# Designing a minibinder for the UPF0201 protein BRM9_1385

The binder covers a mixed surface of helices and loops on BRM9_1385, a UPF0201 protein from Methanobacteriaceae. A short helix bearing alanines and a phenylalanine lies between a charge-rich stretch and a loop and helix near the start of the chain.

Target sequence: MNCKVVARATVNPTEDLDKIIETLSNVFNYADIVIGENSVTVTGDTSCLVPFKEFLEKRKIRETARKMIIKGWSEESKVITLKLSKQAAFAGMVNLVEDDLSPLGEIEVQISTENVEKFASWLCGQDKK

The starting 87-residue minibinder: GKAKEKLRKEVKKVIEKYKKKVEKAKTDKGTKKAAREMFKKEEELHDKYEDELTDDEIYQIIAKETEKMFRENPGKFFSLDDDEDDN

Predicted complex (target, then binder):
């Protein structure tokens, strides 16, 4: 399974940068990190998603994650867009969110893949009948 | 009535109890500890309703209420101001 992962969290003026970096580290085993003016971006390959995958299994949210992957898939760009709760991630928990209602912002995750169905099966387990 | 409404009420009670702990937290350790305790109770509620509701239905109710609490309490997370102890 090959993919490219880009995850970005906002850093608001009142927020501690080290805590935002910790937040992303709780969920992603990233290879690279870029500190921007108002955000932190981490990148990696398939291994970046291993902690995220383990959370989906542990929390019994694989069905929900599969639905959100399909909803967030763009055939045109070959990119899945997902959002995670920044506050939940700080506490080491994965909550998938559908809108950006938090005044602190969320974590936006973009996953580039050639085969969304194969990727979803790897991340979320095979669909049970 | 319905299992969904009963679950929602129980989730709100769990969240309210830990909302006060999160609001009192002054360090990231205290905030994370309170949130982890809340999430553990949420896992117990998930198990309690697994025979009445699907995993997606349970998750949607629990996550919606949890994220509502986070949205209403944004100033307690990622703070630059820390004390040594959040007892």
């Amino acid at each position: 399974m090959n993919c490219k992962v880009v995850a970005r969290a906002t850093v608001n003026p009142t927020e501690d940068l080290d805590k935002i970096i910790e937040t992303l580290s709780n969920v992603f085993n990233y290879a690279d990190i870029v500190i921007g003016e108002n955000s932190v971006t981490v990148t990696g390959d398939t291994s970046c998603l291993v902690p995220f995958k383990e959370f989906l299994e542990k929390r019994k949210i694989r069905e929900t994650a599969r639905k959100m992957i399909i909803k967030g898939w763009s055939e045109e760009s070959k990119v899945i867009t997902l959002k995670l709760s920044k506050q939940a991630a700080f506490a080491g928990m994965v909550n998938l969110v559908e809108d950006d209602l938090s005044p602190l912002g969320e974590i936006e995750v973009q996953i580039s893949t050639e085969n969304v169905e194969k990727f979803a099966s790897w991340l979320c387990g095979q669909d049970k009948k | 009535g319905k299992a969904k409404e009963k679950l929602r009420k129980e989730v709100k009670k769990v969240i309210e109890k830990y909302k006060k702990k999160v609001e009192k937290a002054k360090t990231d350790k205290g905030t994370k500890k309170a949130a982890r305790e809340m999430f553990k109770k949420e896992e117990e509620l998930h198990d309690k309703y697994e025979d009445e509701l699907t995993d997606d239905e349970i998750y949607q109710i629990i996550a919606k209420e949890t994220e509502k609490m986070f949205r209403e309490n944004p100033g307690k997370f990622f703070s630059l101001d820390d004390d040594e102890d959040d007892n």

All the effects described here are computed from the interfaces of predicted structures, not measured. Each round changes the running best, initially the starting design. Residues belong to the binder unless marked as the target's.

## Helices 2 and 3 and the tail loop

What happens with asparagine in place of His46, isoleucine in place of Phe70 and proline in place of Leu80? The set is predicted to be very damaging. Asn46 only grazes target Lys60, Ile70 loses target Ala88 and the backbone hydrogen bond to target Gln87, and Pro80 largely leaves target Thr14 to Asp16.

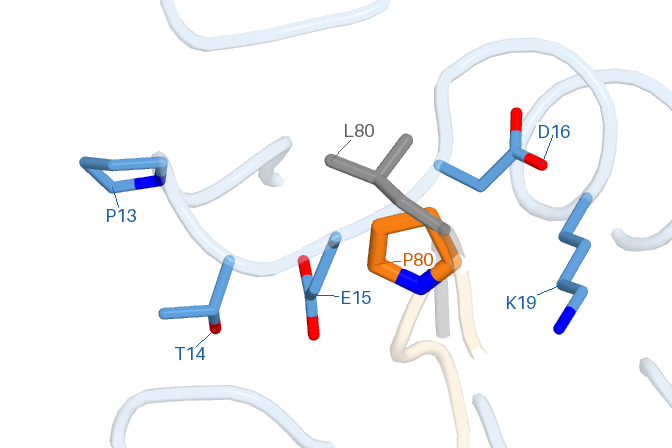
Proline (new, orange) in place of Leu80 (old, gray), with target Thr14, Glu15 and Asp16 (blue). Throughout, dashed lines are the polar contacts of just the one model drawn; the text goes by what most predictions agree on, which may be fewer bonds.

How about isoleucine in place of Thr31, phenylalanine in place of Tyr59 and tyrosine in place of Phe77? This is expected to hurt badly. Lacking a hydroxyl, Phe59 cannot hydrogen-bond to target Leu96's backbone. The binder shifts, Tyr77 leaves target Gln87 and Phe90, and position 31 still has no lasting contact.

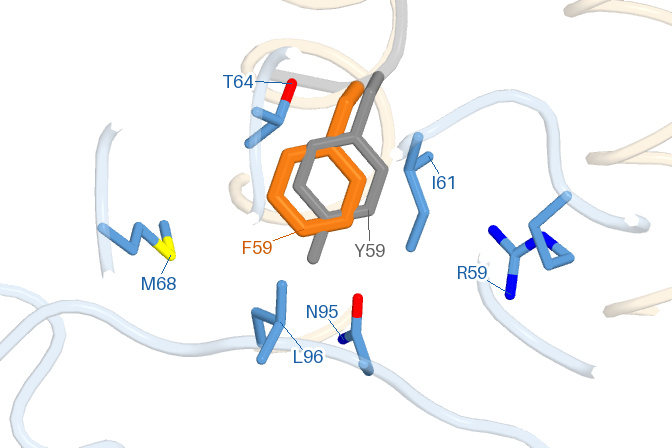
Phenylalanine in place of Tyr59, with target Ile61, Thr64 and Leu96.

What of phenylalanine in place of Asp28, leucine in place of Phe39 and asparagine in place of Ala63? A much weaker binder is expected. Asn63 gains hydrogen bonds to target Asn95 and Leu96, but the smaller Leu39 keeps only target Met93, losing target Ala88 and Ala91.

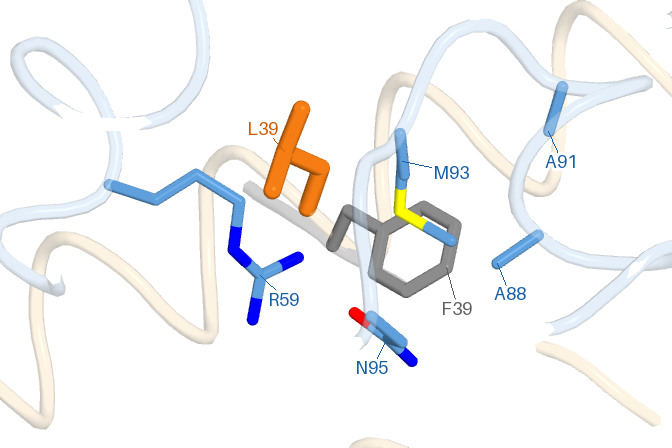
Leucine in place of Phe39, with target Ala88, Ala91 and Met93.

## Around target Lys19 and Phe90

How do glutamine in place of Arg71, aspartate in place of Phe78 and valine in place of Leu80 fare? They are predicted to be severely damaging. Phe78 nestles among target Lys19, Ile20, Lys86 and Phe90, a site Asp78 abandons, perhaps because burying a charge is costly. Val80 also disengages.

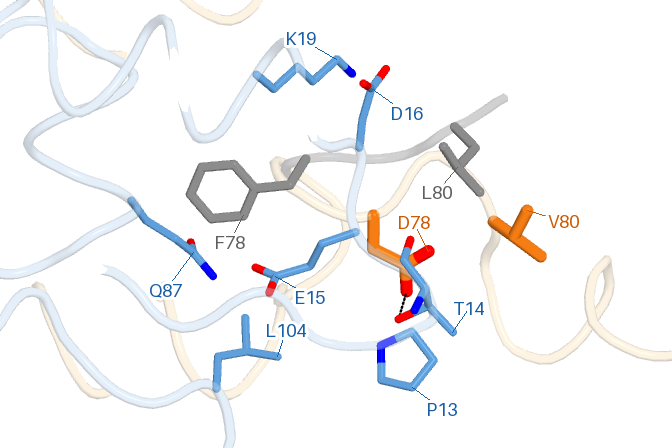
Aspartate in place of Phe78 and valine in place of Leu80, with target Thr14, Asp16 and Lys19.

And leucine in place of Asp28, proline in place of Phe78 and glutamate in place of Leu80? These are expected to hurt greatly. Pro78, which has no amide hydrogen, loses the backbone pairing with target Asp16 and retains only target Phe90. Glu80 brings a like charge near that aspartate.

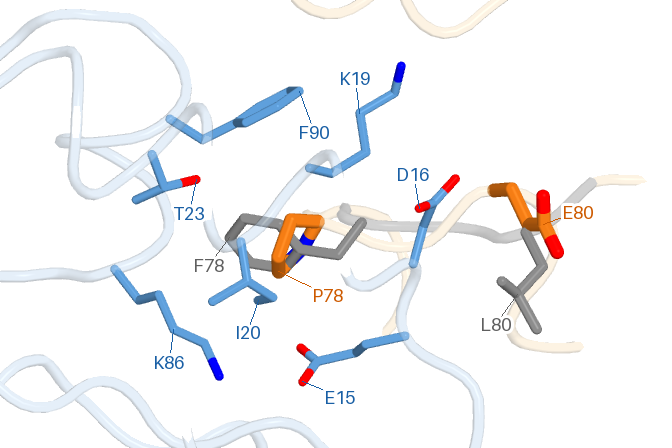
Proline in place of Phe78 and glutamate in place of Leu80, with target Asp16 and Phe90.

What follows from glutamate in place of the binder's Lys19 and alanine in place of both Arg71 and Phe78? A weaker binder is expected. Ala78 reaches only target Gln87 and Phe90, Ala71 loses target Pro103, and Glu19 stays off the interface. Leu80 picks up target Ile20 and Lys86, possibly compensating in part.

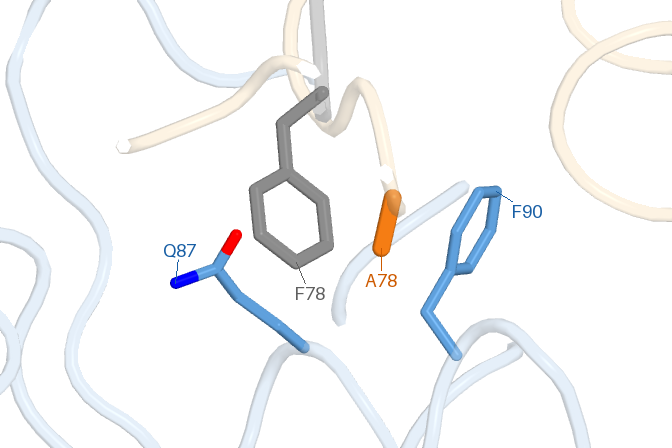
Alanine in place of Phe78, with target Gln87 and Phe90, the old binder overlaid on the new pose.

What about asparagine in place of Asp28, methionine in place of Glu67 and alanine in place of Phe78? This round is predicted to be highly damaging. Leu80 again takes over some of the missing ring's contacts, but Asn28 loses target Phe90, and Met67 gives up the hydrogen bonds to target Ser85 and Asn95.

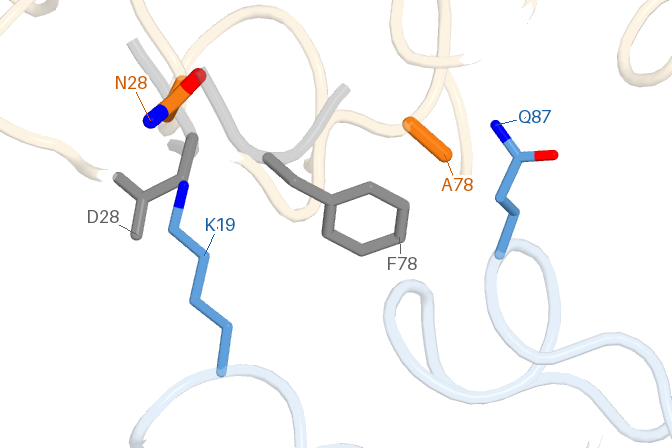
Alanine in place of Phe78 and asparagine in place of Asp28, with target Lys19 and Gln87, the old binder overlaid on the new pose.

What if asparagine in place of Asp28 and alanine in place of Phe78 come with asparagine in place of Ile62? That is expected to hurt. Ala78 holds only target Gln87, and Asn62 has no steady partner. The loss is milder than in the previous round, hinting that Glu67's hydrogen bonds matter.

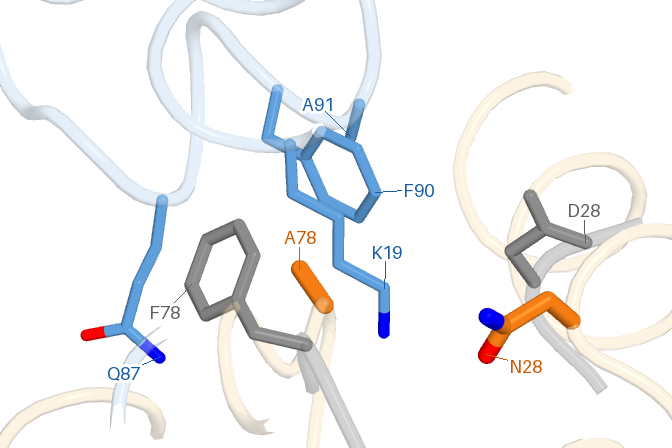
Alanine in place of Phe78 and asparagine in place of Asp28, with target Lys19, Gln87 and Phe90, the old binder overlaid on the new pose.

How does the design take threonine in place of Phe70, methionine in place of Pro74 and arginine in place of Phe78? It is expected to be a far weaker binder. Removing these rings may strip away nonpolar packing, but the binder's placement is too uncertain for contacts to explain the result.

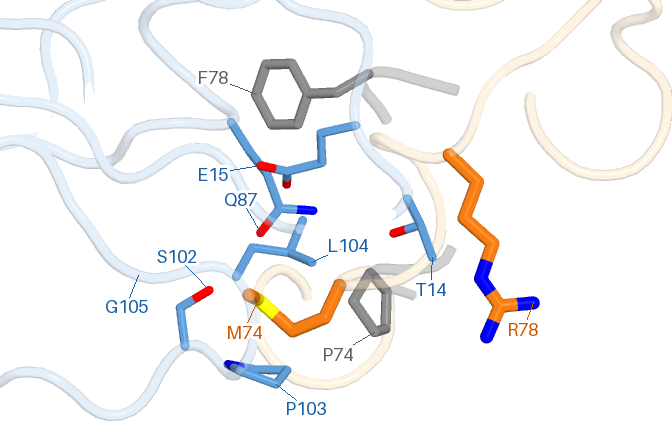
Arginine in place of Phe78 and methionine in place of Pro74, overlaid on the earlier pose, with target Glu15, Gln87 and Pro103.

## Along target Gln87 to Asn95

What comes of leucine in place of Ala35, valine in place of Ala63 and histidine in place of Phe70? They are predicted to be tolerated, with no clear gain, and are not kept. Leu35 meets target Ala91 and Val63 meets target Asn95, while His70 preserves the old ring's contacts.

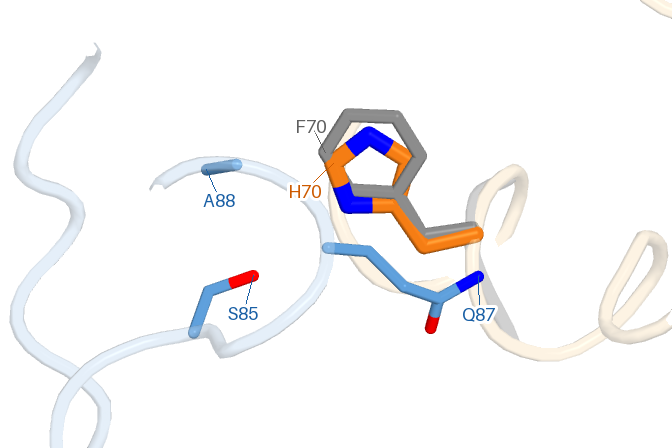
Histidine in place of Phe70, with target Ser85, Gln87 and Ala88.

And isoleucine in place of Ala35, glutamine in place of Arg36 and valine in place of Ala63? This set is predicted to be strongly advantageous and becomes the running best. Target Ala91, previously just brushed by positions 35 and 36, now rests against Ile35 and hydrogen-bonds through its backbone to Gln36. Val63 again reaches target Asn95. A closer fit may explain the gain, though no change is isolated.

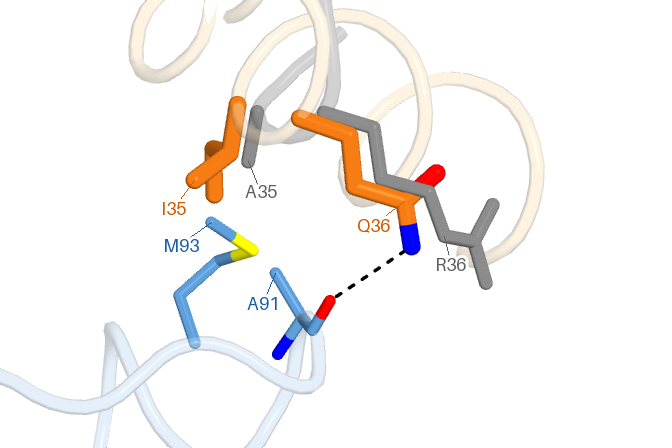
Glutamine in place of Arg36 and isoleucine in place of Ala35, with target Ala91 and Met93.

What happens with asparagine in place of Asp28, lysine in place of Phe77 and isoleucine in place of Ser79? They are expected to hurt considerably. Neutral Asn28 loses the running best's salt bridge to target Lys19. Lys77 leaves target Gln87 and Phe90, although Ile79 moves against them.

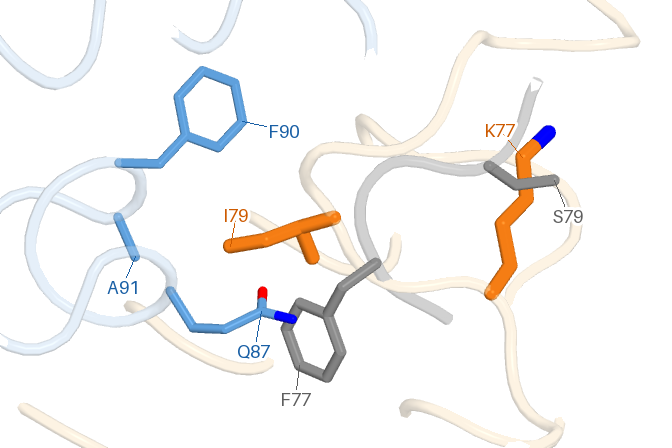
Isoleucine in place of Ser79 and lysine in place of Phe77, with target Gln87 and Phe90, the old binder overlaid on the new pose.

## Helix 3 and the tail beside target Pro13 to Thr23

How about glutamine in place of Asp56, aspartate in place of Ile62 and lysine in place of Leu80? These are predicted to be tolerated, leaving the running best unchanged. Position 56's salt bridge to target Lys67 becomes a hydrogen bond, perhaps offset by Asp62 pairing with target Arg59. Lys80 still lies along target Thr14 to Asp16.

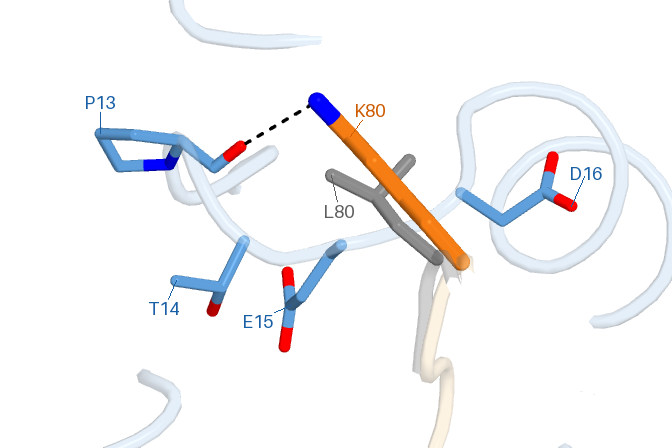
Lysine in place of Leu80, with target Pro13 to Asp16.

What of glutamine in place of Ile62, glutamate in place of Gly75 and tyrosine in place of Phe78? This is expected to be a stronger binder and becomes the running best. Tyr78 keeps most of the ring's packing and adds hydrogen bonds to target Thr23 and the backbones of target Lys86 and Phe90. Gln62 skims target Arg59, and Glu75 has no stable contact. The hydroxyl plausibly contributes, but the gain belongs to the set.

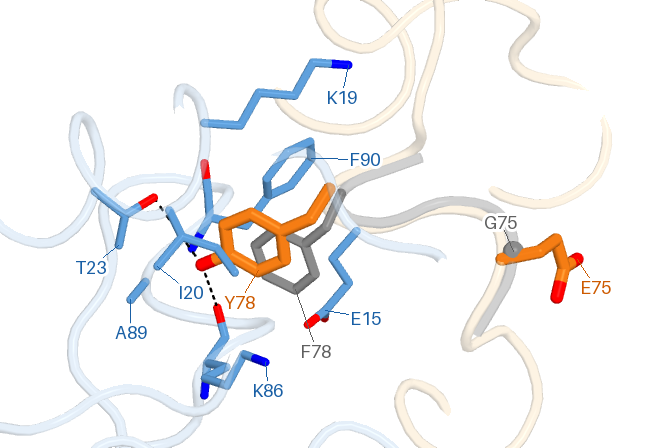
Tyrosine in place of Phe78 and glutamate in place of Gly75, with target Thr23, Lys86 and Phe90.

How do asparagine in place of Gln60, isoleucine in place of Tyr78 and arginine in place of Ser79 fare? They are predicted to be very damaging. Ile78 occupies the site without tyrosine's side-chain hydrogen bonds, and position 60 loses its faint contacts. Arg79 retains the backbone bond to target Lys19.

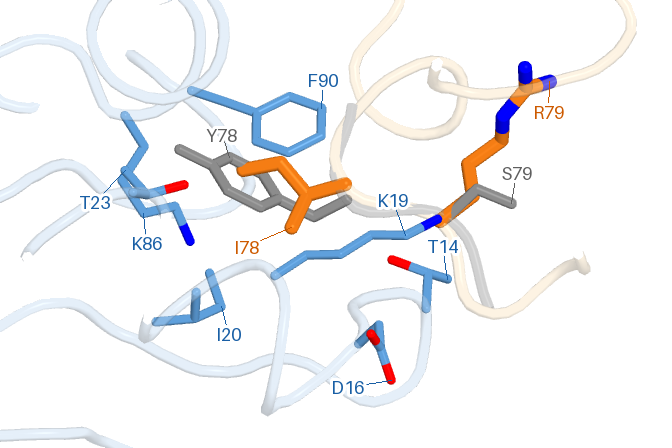
Isoleucine in place of Tyr78 and arginine in place of Ser79, with target Lys19, Thr23 and Phe90.

What about methionine in place of Asp28, alanine in place of Tyr78 and lysine in place of Leu80? A much weaker binder is expected. Ala78 keeps only the backbone pairing with target Asp16, and uncharged Met28 cannot form the salt bridge to target Lys19.

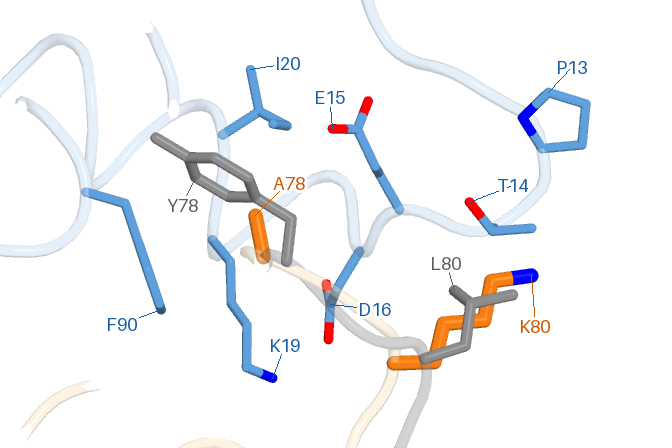
Alanine in place of Tyr78 and lysine in place of Leu80, with target Thr14, Asp16 and Ile20.

And alanine in place of both Arg71 and Tyr78, with methionine in place of Phe77? This is expected to hurt severely. Met77 takes over the pairing with target Asp16, suggesting the tail has slipped. Tyrosine's packing disappears, and Ala71 lets go of target Leu101 to Pro103.

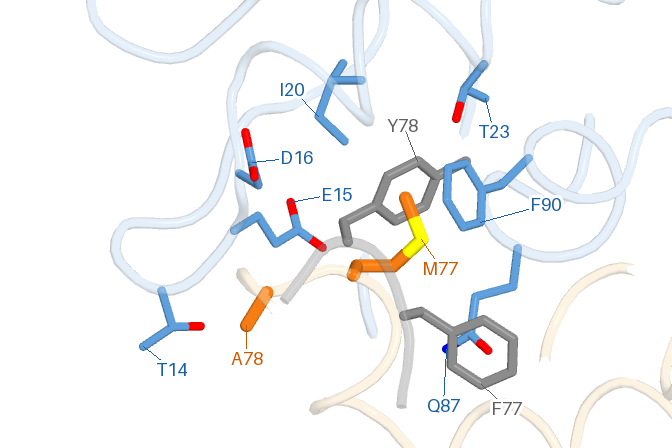
Alanine in place of Tyr78 and methionine in place of Phe77, with target Asp16, Gln87 and Phe90.

What follows from isoleucine in place of Gln62, alanine in place of Arg71 and phenylalanine in place of Tyr78? The round is predicted to be damaging. Phe78 keeps most of the packing but lacks the hydroxyl's bonds, while Ala71 hardly reaches target Leu101 and Pro103. Either loss could contribute.

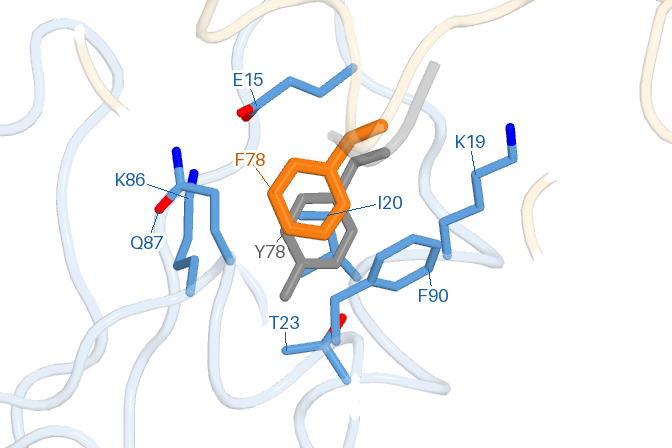
Phenylalanine in place of Tyr78, with target Thr23, Lys86 and Phe90.

## The charged edge, target Lys60 to Lys67

What comes of asparagine in place of Glu50, leucine in place of Asp55 and proline in place of Asp56? A weaker binder is expected. Leu55 removes a like charge near target Glu63, but losing the salt bridges from Glu50 to target Lys60 and from Asp56 to target Lys67 probably outweighs that relief.

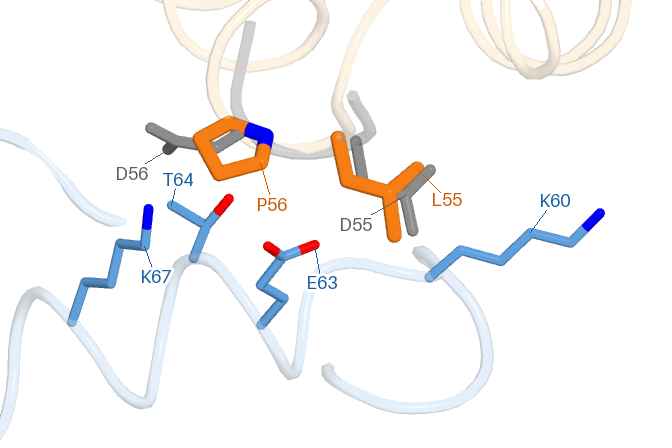
Proline in place of Asp56 and leucine in place of Asp55, with target Lys60, Glu63 and Lys67.

## The whole interface

The overall best design carries Ile35, Gln36, Gln62, Val63, Glu75 and Tyr78, and is expected to be a much stronger binder than the starting design.

Its sequence: GKAKEKLRKEVKKVIEKYKKKVEKAKTDKGTKKAIQEMFKKEEELHDKYEDELTDDEIYQIQVKETEKMFRENPEKFYSLDDDEDDN

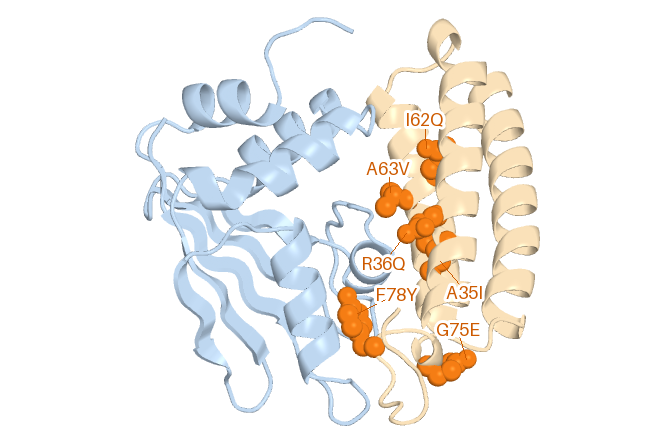
The final complex, with the target pale blue, the binder pale orange and changed side chains as orange spheres.

Because changes come in groups, lessons about single positions are inferences. In the tail, the predictions favor tyrosine at 78, combining a ring against target Ile20 and Phe90 with a hydroxyl for target Thr23, and phenylalanine at 77. Around target Ala91 to Asn95, they favor nonpolar Ile35, Phe39 and Val63, alongside hydrogen bonds from Gln36, Tyr59 and Glu67. An aromatic ring at 70 and the long Arg71 appear to suit the neighboring surface, as do acids at 28, 47, 50 and 56 facing target lysines.

The predictions argue against small, charged or other nonaromatic residues at 78, shrinking Phe39 or Arg71, replacing Phe77, and removing hydrogen bonds or salt bridges without supplying others.